# Side-chain replacements in a nanobody against peptidyl-tRNA hydrolase

The target was peptidyl-tRNA hydrolase: MKQVIVMRADLNMGRGKIAAQACHGSLGSFKKADIRKIKEWEFEGEKKVVLKANSLQELFEIFELVKAADLPNYLVRDAGHTEIPSSTVTCLGIGPDDDEKIDKITQDLKLLK

The starting binder was a nanobody (VHH) of 124 residues: EVQLLESGGGEVQPGGSLRLSCAASGFDFSDQETSWYRQAPGKQREWVSTIFDDGEKLYAESVKGRFTISRDNAKNTLYLQMSSLRAEDTAVYYCATLIFRRGGDYYYITKEYWGQGTLVTVKP

Backbone model:
């Protein structure tokens, strides 16, 4: 069992903003997960992996694949002081769920460093 | 109440073109992300394209270069111009909108609204 957070690495967010947006993604996705898988994930130590997407296109492709696979997920948009009406998509929380199901979708993404 | 109504589906030969329309009502159309999805018989529904409120457009790899999403905010209408149609494009096409709610310093999806779909058939 694992949870994955996919962060928009192209946005140049500060470390505090990254942490806060990832927390929104993690918590929101957790609340949608199957209770049995949650309990197994908690027993195993609540593994989290933070990956990066280099564009909105790349992140949205992952989001749509995760929805089609019926995996628990949570898409986060920043509501900060942006002048643009469209809020910036900042991250996607996925899981907790089976490693293999998540890996099929996220295996080509790199870790956020 | 949110309503989405697709039209413009029909039968077409391979290499042909169709333009799908989605009439929207019951929400502020200009402020929302709107999308096209499709579902072929016996397959899972698949994402086709999204247009954001700032005009940014995203396409699934399978339709890039062949399909163009657009919208007319004055008419509250979403469009999908399809060209170079192939047999694998045969599906029921749905328009959808994602409703975001503000949760302090972020927005999150609270609801998805879907149309009833319009059938596109590309004949062999």
């Amino acid at each position: 069992m694992k949870q994955v957070i996919v962060m928009r690495a192209d946005l140049n967010m500060g470390r505090g903003k990254i942490a806060a947006q990832a927390c929104h993604g993690s918590l929101g996705s957790f609340k949608k997960a199957d209770i049995r898988k949650i309990k197994e994930w908690e027993f195993e130590g609540e593994k989290k992996v933070v990956l990066k997407a280099n564009s909105l296109q790349e992140l949205f492709e992952i989001f749509e694949l995760v929805k089609a696979a019926d995996l628990p997920n949570y898409l986060v948009r920043d509501a900060g002081h942006t002048e643009i009406p469209s809020s910036t998509v900042t991250c996607l929380g996925i899981g907790p769920d089976d490693d293999e199901k998540i890996d099929k979708i996220t295996q080509d993404l790199k870790l956020l460093k | 109440e949110v309503q989405l109504l697709e039209s413009g589906g029909g039968e077409v030969q391979p290499g042909g073109s169709l333009r799908l329309s989605c009439a929207a009502s019951g929400f502020d159309f200009s402020d929302q992300e709107t999308s096209w999805y499709r579902q072929a018989p016996g397959k899972q529904r698949e994402w086709v394209s999204t247009i954001f409120d700032d005009g940014e457009k995203l396409y699934a790899e399978s339709v890039k270069g062949r399909f163009t999403i657009s919208r007319d905010n004055a008419k509250n209408t979403l469009y999908l111009q399809m060209s170079s149609l192939r047999a694998e494009d045969t599906a029921v096409y749905y328009c959808a909108t994602l409703i975001f709610r503000r949760g302090g310093d972020y927005y999150y999806i609270t609801k998805e609204y879907w149309g009833q779909g319009t059938l596109v058939t590309v004949k062999p």

The site spanned a helical face of the target, including L56, F60, F63, E64 and K67, and a strand from Y74 to D78, with H24 and A79 nearby. The nanobody's CDR2 and framework lay against the helix, while CDR3 followed the strand. Numbering is sequential along each chain and follows no antibody scheme.

All structures and rankings here came from computation, and none from measurement. Each mutant was built from and compared with the parent, meaning the best design up to that point.

## CDR3 along the target strand

The first mutant carried Y106P, replacing a CDR3 tyrosine that rested against the target's H24, Y74 and V76. It ranked far lower than the parent and could not be placed reliably on the target. Proline removes the aromatic ring and restricts the backbone, and either change may have disturbed the loop.

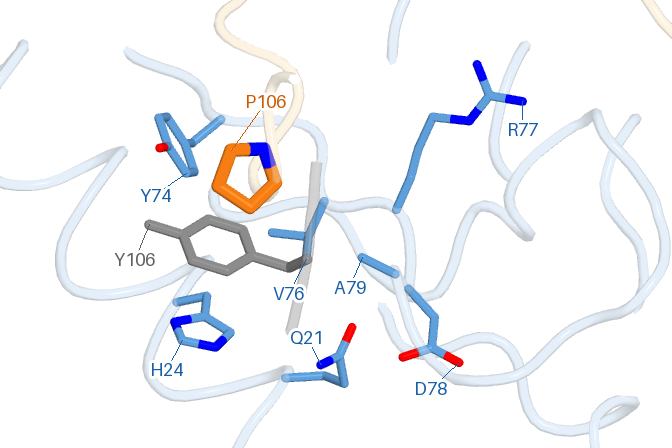
Y106P is overlaid on the parent's pose, with the old side chain gray, the new one orange, and target residues including H24, Y74 and V76 blue. Each close-up shows one of several predicted models, with close polar atoms joined by dashes; the text follows the consensus of the predictions, so the two can differ.

Y107N altered the neighboring tyrosine, which touched the target's A79 and S87 and shared a backbone hydrogen bond with R77. This mutant scored far below the parent, and its position on the target was uncertain. Asparagine can make the same backbone bond, so the ring may have been needed to hold that backbone in place.

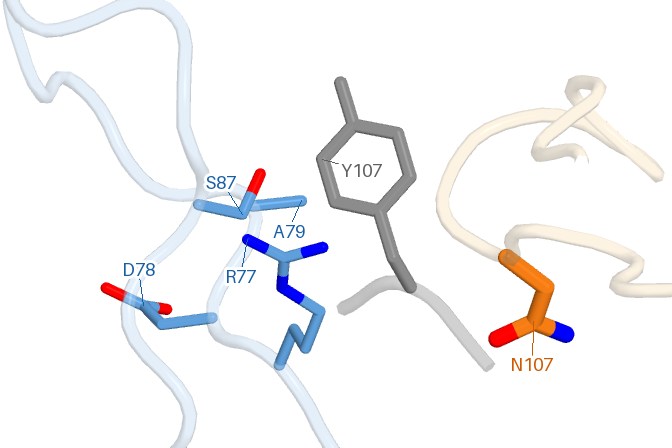
Y107N is overlaid on the parent's pose beside target R77, A79 and S87.

Y106G removed the side chain that met the target's H24, Y74 and V76. By the model, the mutant was less likely to bind. No dependable pose emerged, but lost packing and the extra flexibility of glycine were plausible causes.

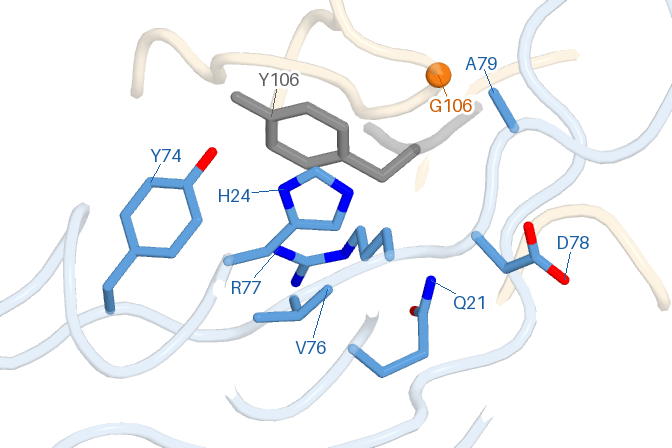
Y106G is shown with target H24, Y74 and V76.

D105E and Y106F came together. The binder's D105 had hydrogen-bonded to target H24 and, backbone to backbone, to A79, while Y106 lay against H24, Y74 and V76. The pair ranked far lower and gave no trustworthy pose. Both replacements were conservative, one lengthening an acid and the other removing a hydroxyl. This suggested a closely fitted segment, although their effects could not be separated.

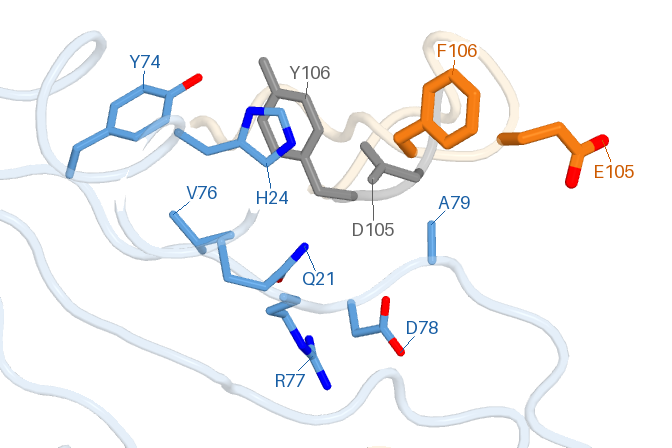
D105E and Y106F are overlaid on the parent's pose near target H24, Y74, V76 and A79.

The next mutant combined L98P and I109L in CDR3. L98 had only grazed the target's F63 and K67, whereas I109 sat against F63 and L75. It scored about level with the parent and was not kept. P98 had no steady partner, and L109 just brushed target Y74. The binder's D53 also lost its hydrogen bond to the backbone of target S86, and Y106 left target V76. These losses did not explain the unchanged rank.

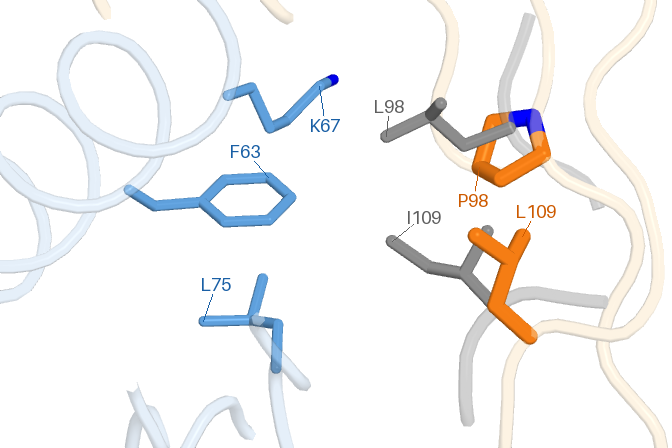
L98P and I109L are shown with target F63, K67 and L75.

D105F put an aromatic ring in place of the aspartate bonded to target H24 and A79. The mutant ranked lower, with no well-defined placement. Phenylalanine lacks the carboxylate that can accept a hydrogen bond from histidine, which probably contributed.

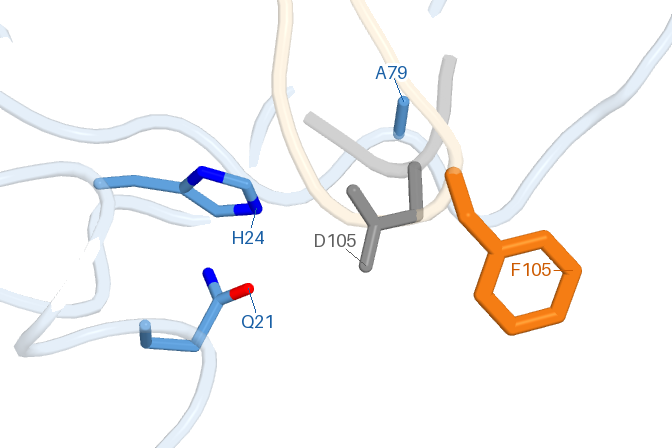
D105F is shown near target Q21, H24 and A79.

I109V trimmed one carbon from the side chain lying against target F63 and L75. It scored above the parent and was carried forward. V109 made only glancing contact with target R77, while the binder's Y106 lost its packing against Y74 and V76, and Y108 against Y74. The contacts did not account for the gain. A smaller residue that remained β-branched may simply have suited the extended loop.

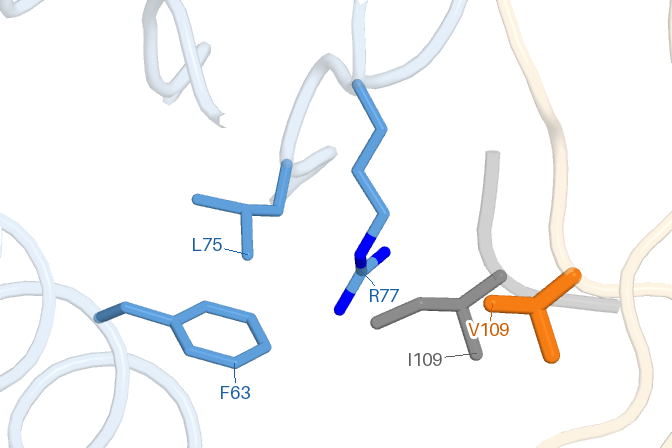
I109V is shown with target F63, L75 and R77.

## The helical face and its surroundings

In CDR1, E33L replaced a glutamate that formed a salt bridge with target R77. The model rated this mutant more likely to bind, and it became the parent, with I109V retained. L33 lightly touched target F60 and R77. Elsewhere, the binder's D53 took up a salt bridge with R77, L98 settled against target F63, and Y106 regained target Y74. Leucine probably suited the nonpolar neighborhood of F60 better than a carboxylate did, especially as another acid could pair with the arginine.

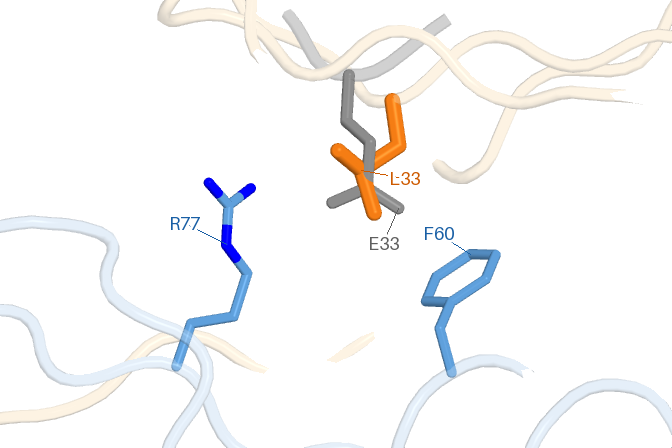
E33L is shown with target F60 and R77.

L98D and V109Y changed a leucine resting on target F63 and a valine that, in this parent, skimmed target K32 and L75. The mutant ranked far lower. D98 formed a salt bridge with target K67, and Y109 made only faint contact with K32, Y74 and L75. The new ion pair may not have repaid the cost of placing a charge beside F63, or tyrosine may have been too bulky. Neither replacement was tested alone.

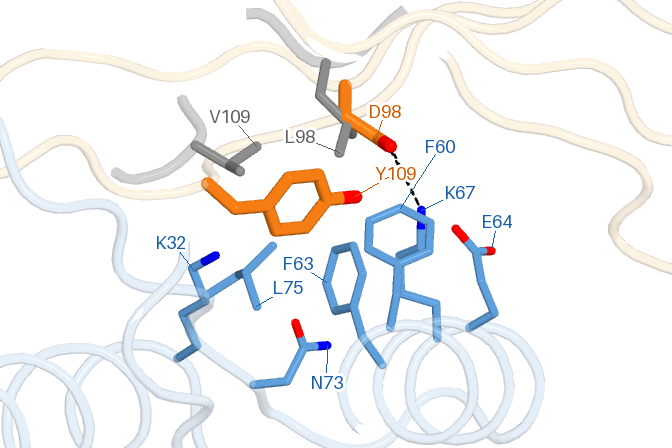
L98D and V109Y are shown with target residues including K32, F63, K67 and L75.

In CDR2, L58M replaced a leucine nestled against the target's L56, Q57 and F60. It scored below the parent. Methionine reached the same residues, so no lost partner explained the drop. Branched leucine perhaps fitted this surface more snugly, with less flexibility to give up on binding.

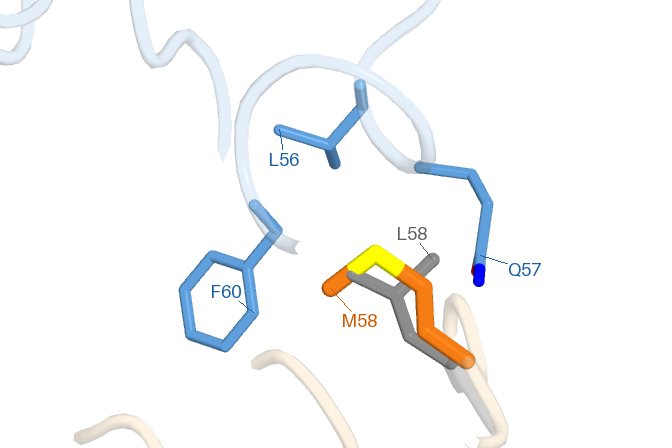
L58M is shown against target L56, Q57 and F60.

T34M lengthened a CDR1 residue that had no consistent contact with the target. The rank was essentially unchanged, and the parent stayed. Methionine found no partner either, which likely explained the indifference.

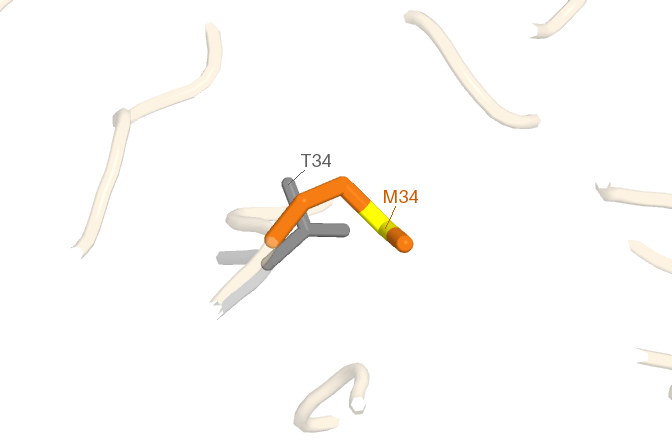
T34M is shown with no target residue close enough to draw.

## CDR3 from target H24 to K67

D105L exchanged the aspartate bonded to target H24 and A79 for a nonpolar residue of similar shape. This mutant was less likely to bind, by the model. L105 kept the backbone bond to A79 and leaned on target H81, but the hydrogen bond to H24 was gone. The binder's Y106 also shifted from target Y74 and V76 to Q21. Together with D105F, this suggested that nonpolar packing was a poor substitute for aspartate's bond to the histidine.

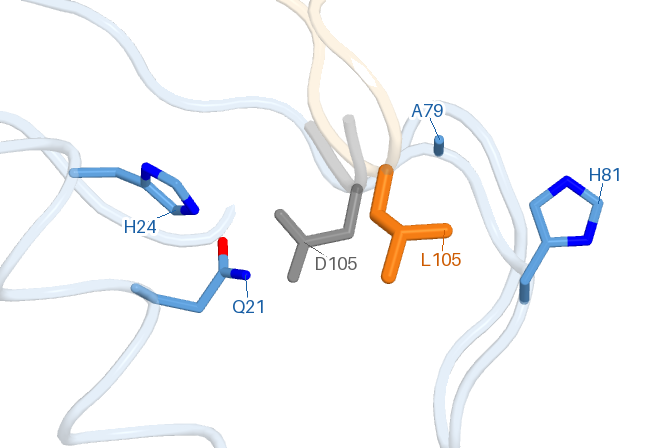
D105L is shown with target Q21, H24, A79 and H81.

Y106E replaced the tyrosine that covered target H24, Y74 and V76 and, in this parent, also hydrogen-bonded to Y74. The result scored far below the parent. E106 touched H24 and hydrogen-bonded to it, while the binder's D105 lost its own bond to that histidine. The adjacent acids may have competed for one partner, and glutamate did not replace the ring's packing on the strand.

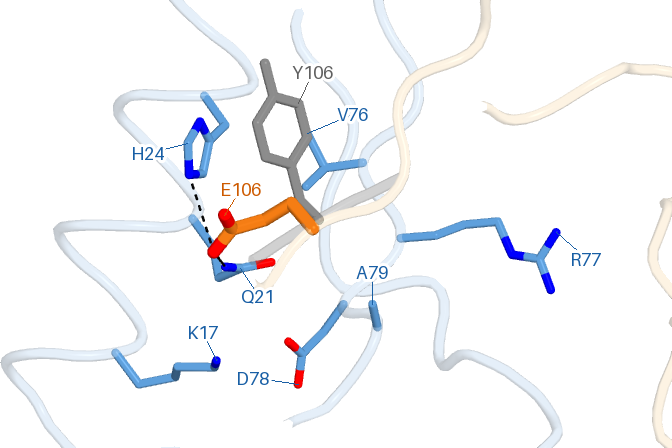
Y106E is shown among target residues including Q21, H24 and V76.

T110D and E112Q were made together. T110 had no stable target contact, and E112 formed a salt bridge with target K67. The mutant ranked higher, and both replacements joined E33L and I109V in the parent. D110 still lacked a steady partner, Q112 hydrogen-bonded to K67, and the binder's F100 and V109 now pressed against target L75. Moving the negative charge may have let CDR3 sit closer to the strand, but neither replacement could be credited alone.

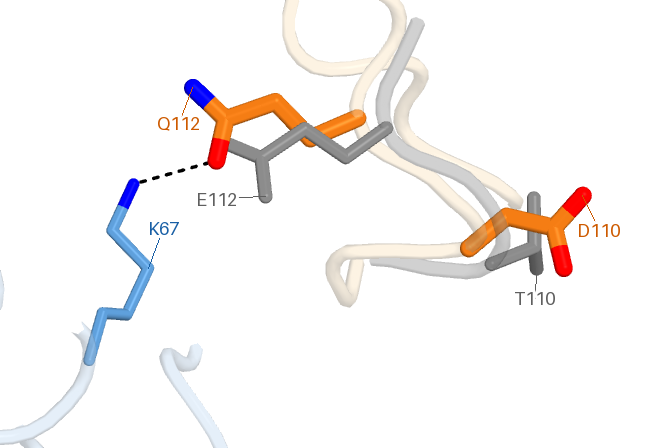
T110D and E112Q are shown with target K67.

## CDR1 at the edge of the interface

D28T removed a charge from a CDR1 position that made no lasting contact with the target. It scored about the same as the parent and was not adopted. Threonine also stayed clear of the target, so the position probably had little bearing on the interface.

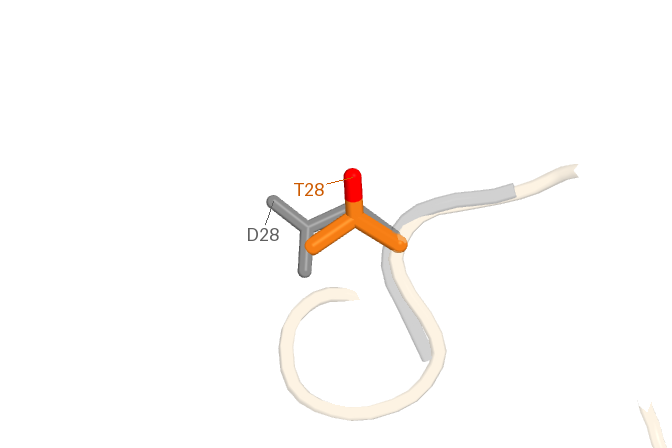
D28T is shown with no target residue within drawing range.

T34M was then tried on the updated parent, where T34 still had no regular target partner. By the model, binding was about as likely as before, and threonine was retained. M34 again made no steady contact, consistent with a position that tolerated methionine without gaining from it.

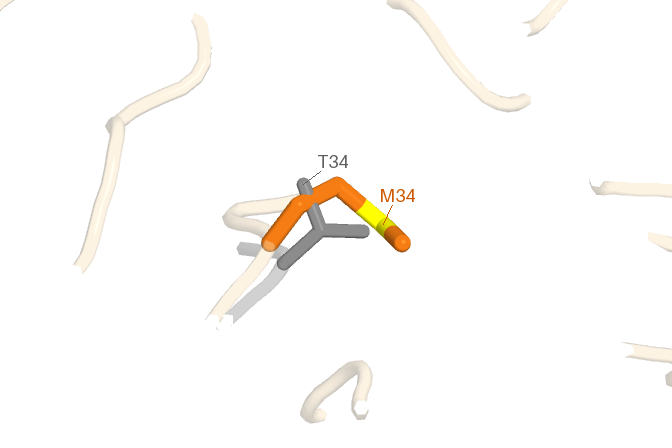
T34M is shown in the updated parent, with no target residue near enough to draw.

## Contacts around target H24, Y74 and F60

Y106L and Y108I exchanged aromatic side chains for aliphatic ones. Y106 had lain against target H24, Y74 and V76, and Y108 against Y74. The mutant ranked lower. L106 retained only H24, and I108 scarcely reached Y74. The binder's L33, F52 and F100 lost their packing with target F60, V89 and L75, respectively. New hydrogen bonds linked the binder's D31 backbone to target R77 and D53 to target S87, which Y107 also touched. These gains apparently did not offset the lost nonpolar contact, though each replacement's share was unknown.

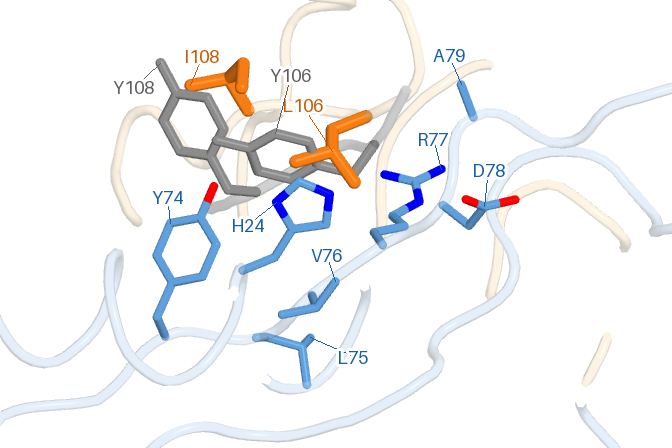
Y106L and Y108I are shown with target residues including H24, Y74 and V76.

L33D and D105A changed a leucine that now rested on target F60 and the aspartate bonded to target H24 and A79. This mutant scored far below the parent, and no reliable pose was obtained. A charge beside F60 and a side chain unable to bond to H24 could both have hurt, in line with the earlier single replacements at these positions.

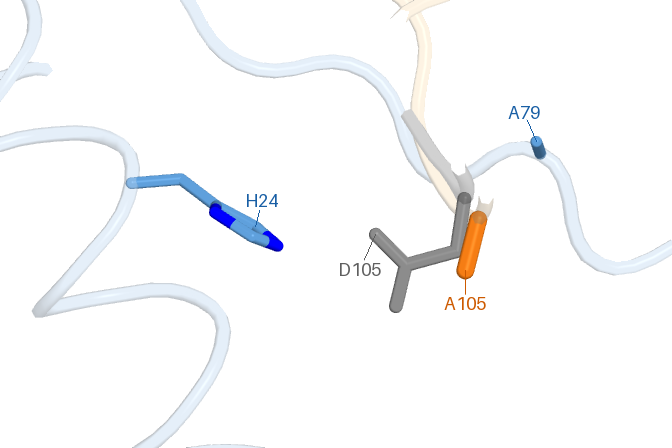
D105A is shown with target H24 and A79.

## The interface as a whole

The best design carried E33L, I109V, T110D and E112Q. It ranked far higher than the starting nanobody, and its interface was predicted with confidence.

Its sequence was: EVQLLESGGGEVQPGGSLRLSCAASGFDFSDQLTSWYRQAPGKQREWVSTIFDDGEKLYAESVKGRFTISRDNAKNTLYLQMSSLRAEDTAVYYCATLIFRRGGDYYYVDKQYWGQGTLVTVKP

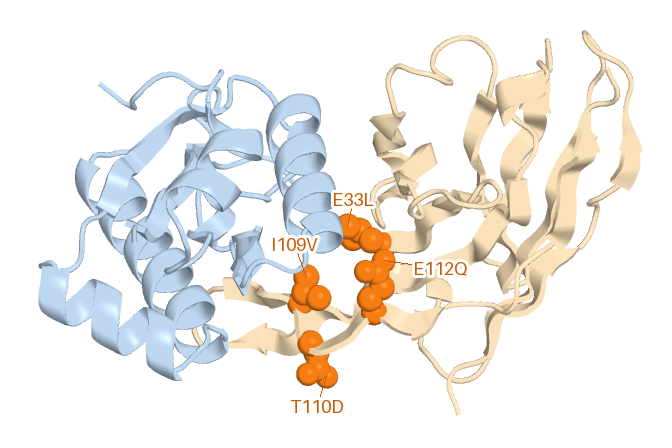
The whole complex is shown with the target pale blue, the binder pale orange, and side chains that differ from the start as orange spheres.

Along the target strand, the predictions favored keeping the binder's D105, Y106 and Y107. The short acid bonded to target H24, the Y106 ring covered H24, Y74 and V76, and the loop's backbone paired with R77 and A79. The binder's Y108 and F100 added aromatic contact with target Y74 and L75, although neither was tested alone. At binder position 109, compact valine was preferred to isoleucine.

On the helical face, the predictions favored nonpolar packing around target F60, with leucines at binder positions 33 and 58 alongside the unvaried W47, T50 and F52, and with L98 against target F63. Polar contacts bordered this patch: the binder's D53 paired with target R77, Y37 bonded to E64 and K67, and Q112, favored in combination with D110, also bonded to K67.

The predictions disfavored large nonpolar residues at binder position 105, proline, glycine or glutamate at 106, asparagine at 107, methionine at 58, an acid at 33, and the pairing of D98 with Y109. A salt bridge alone was a poor guide to predicted binding, since designs that gave one up ranked higher when other polar contacts took over and the nonpolar packing grew.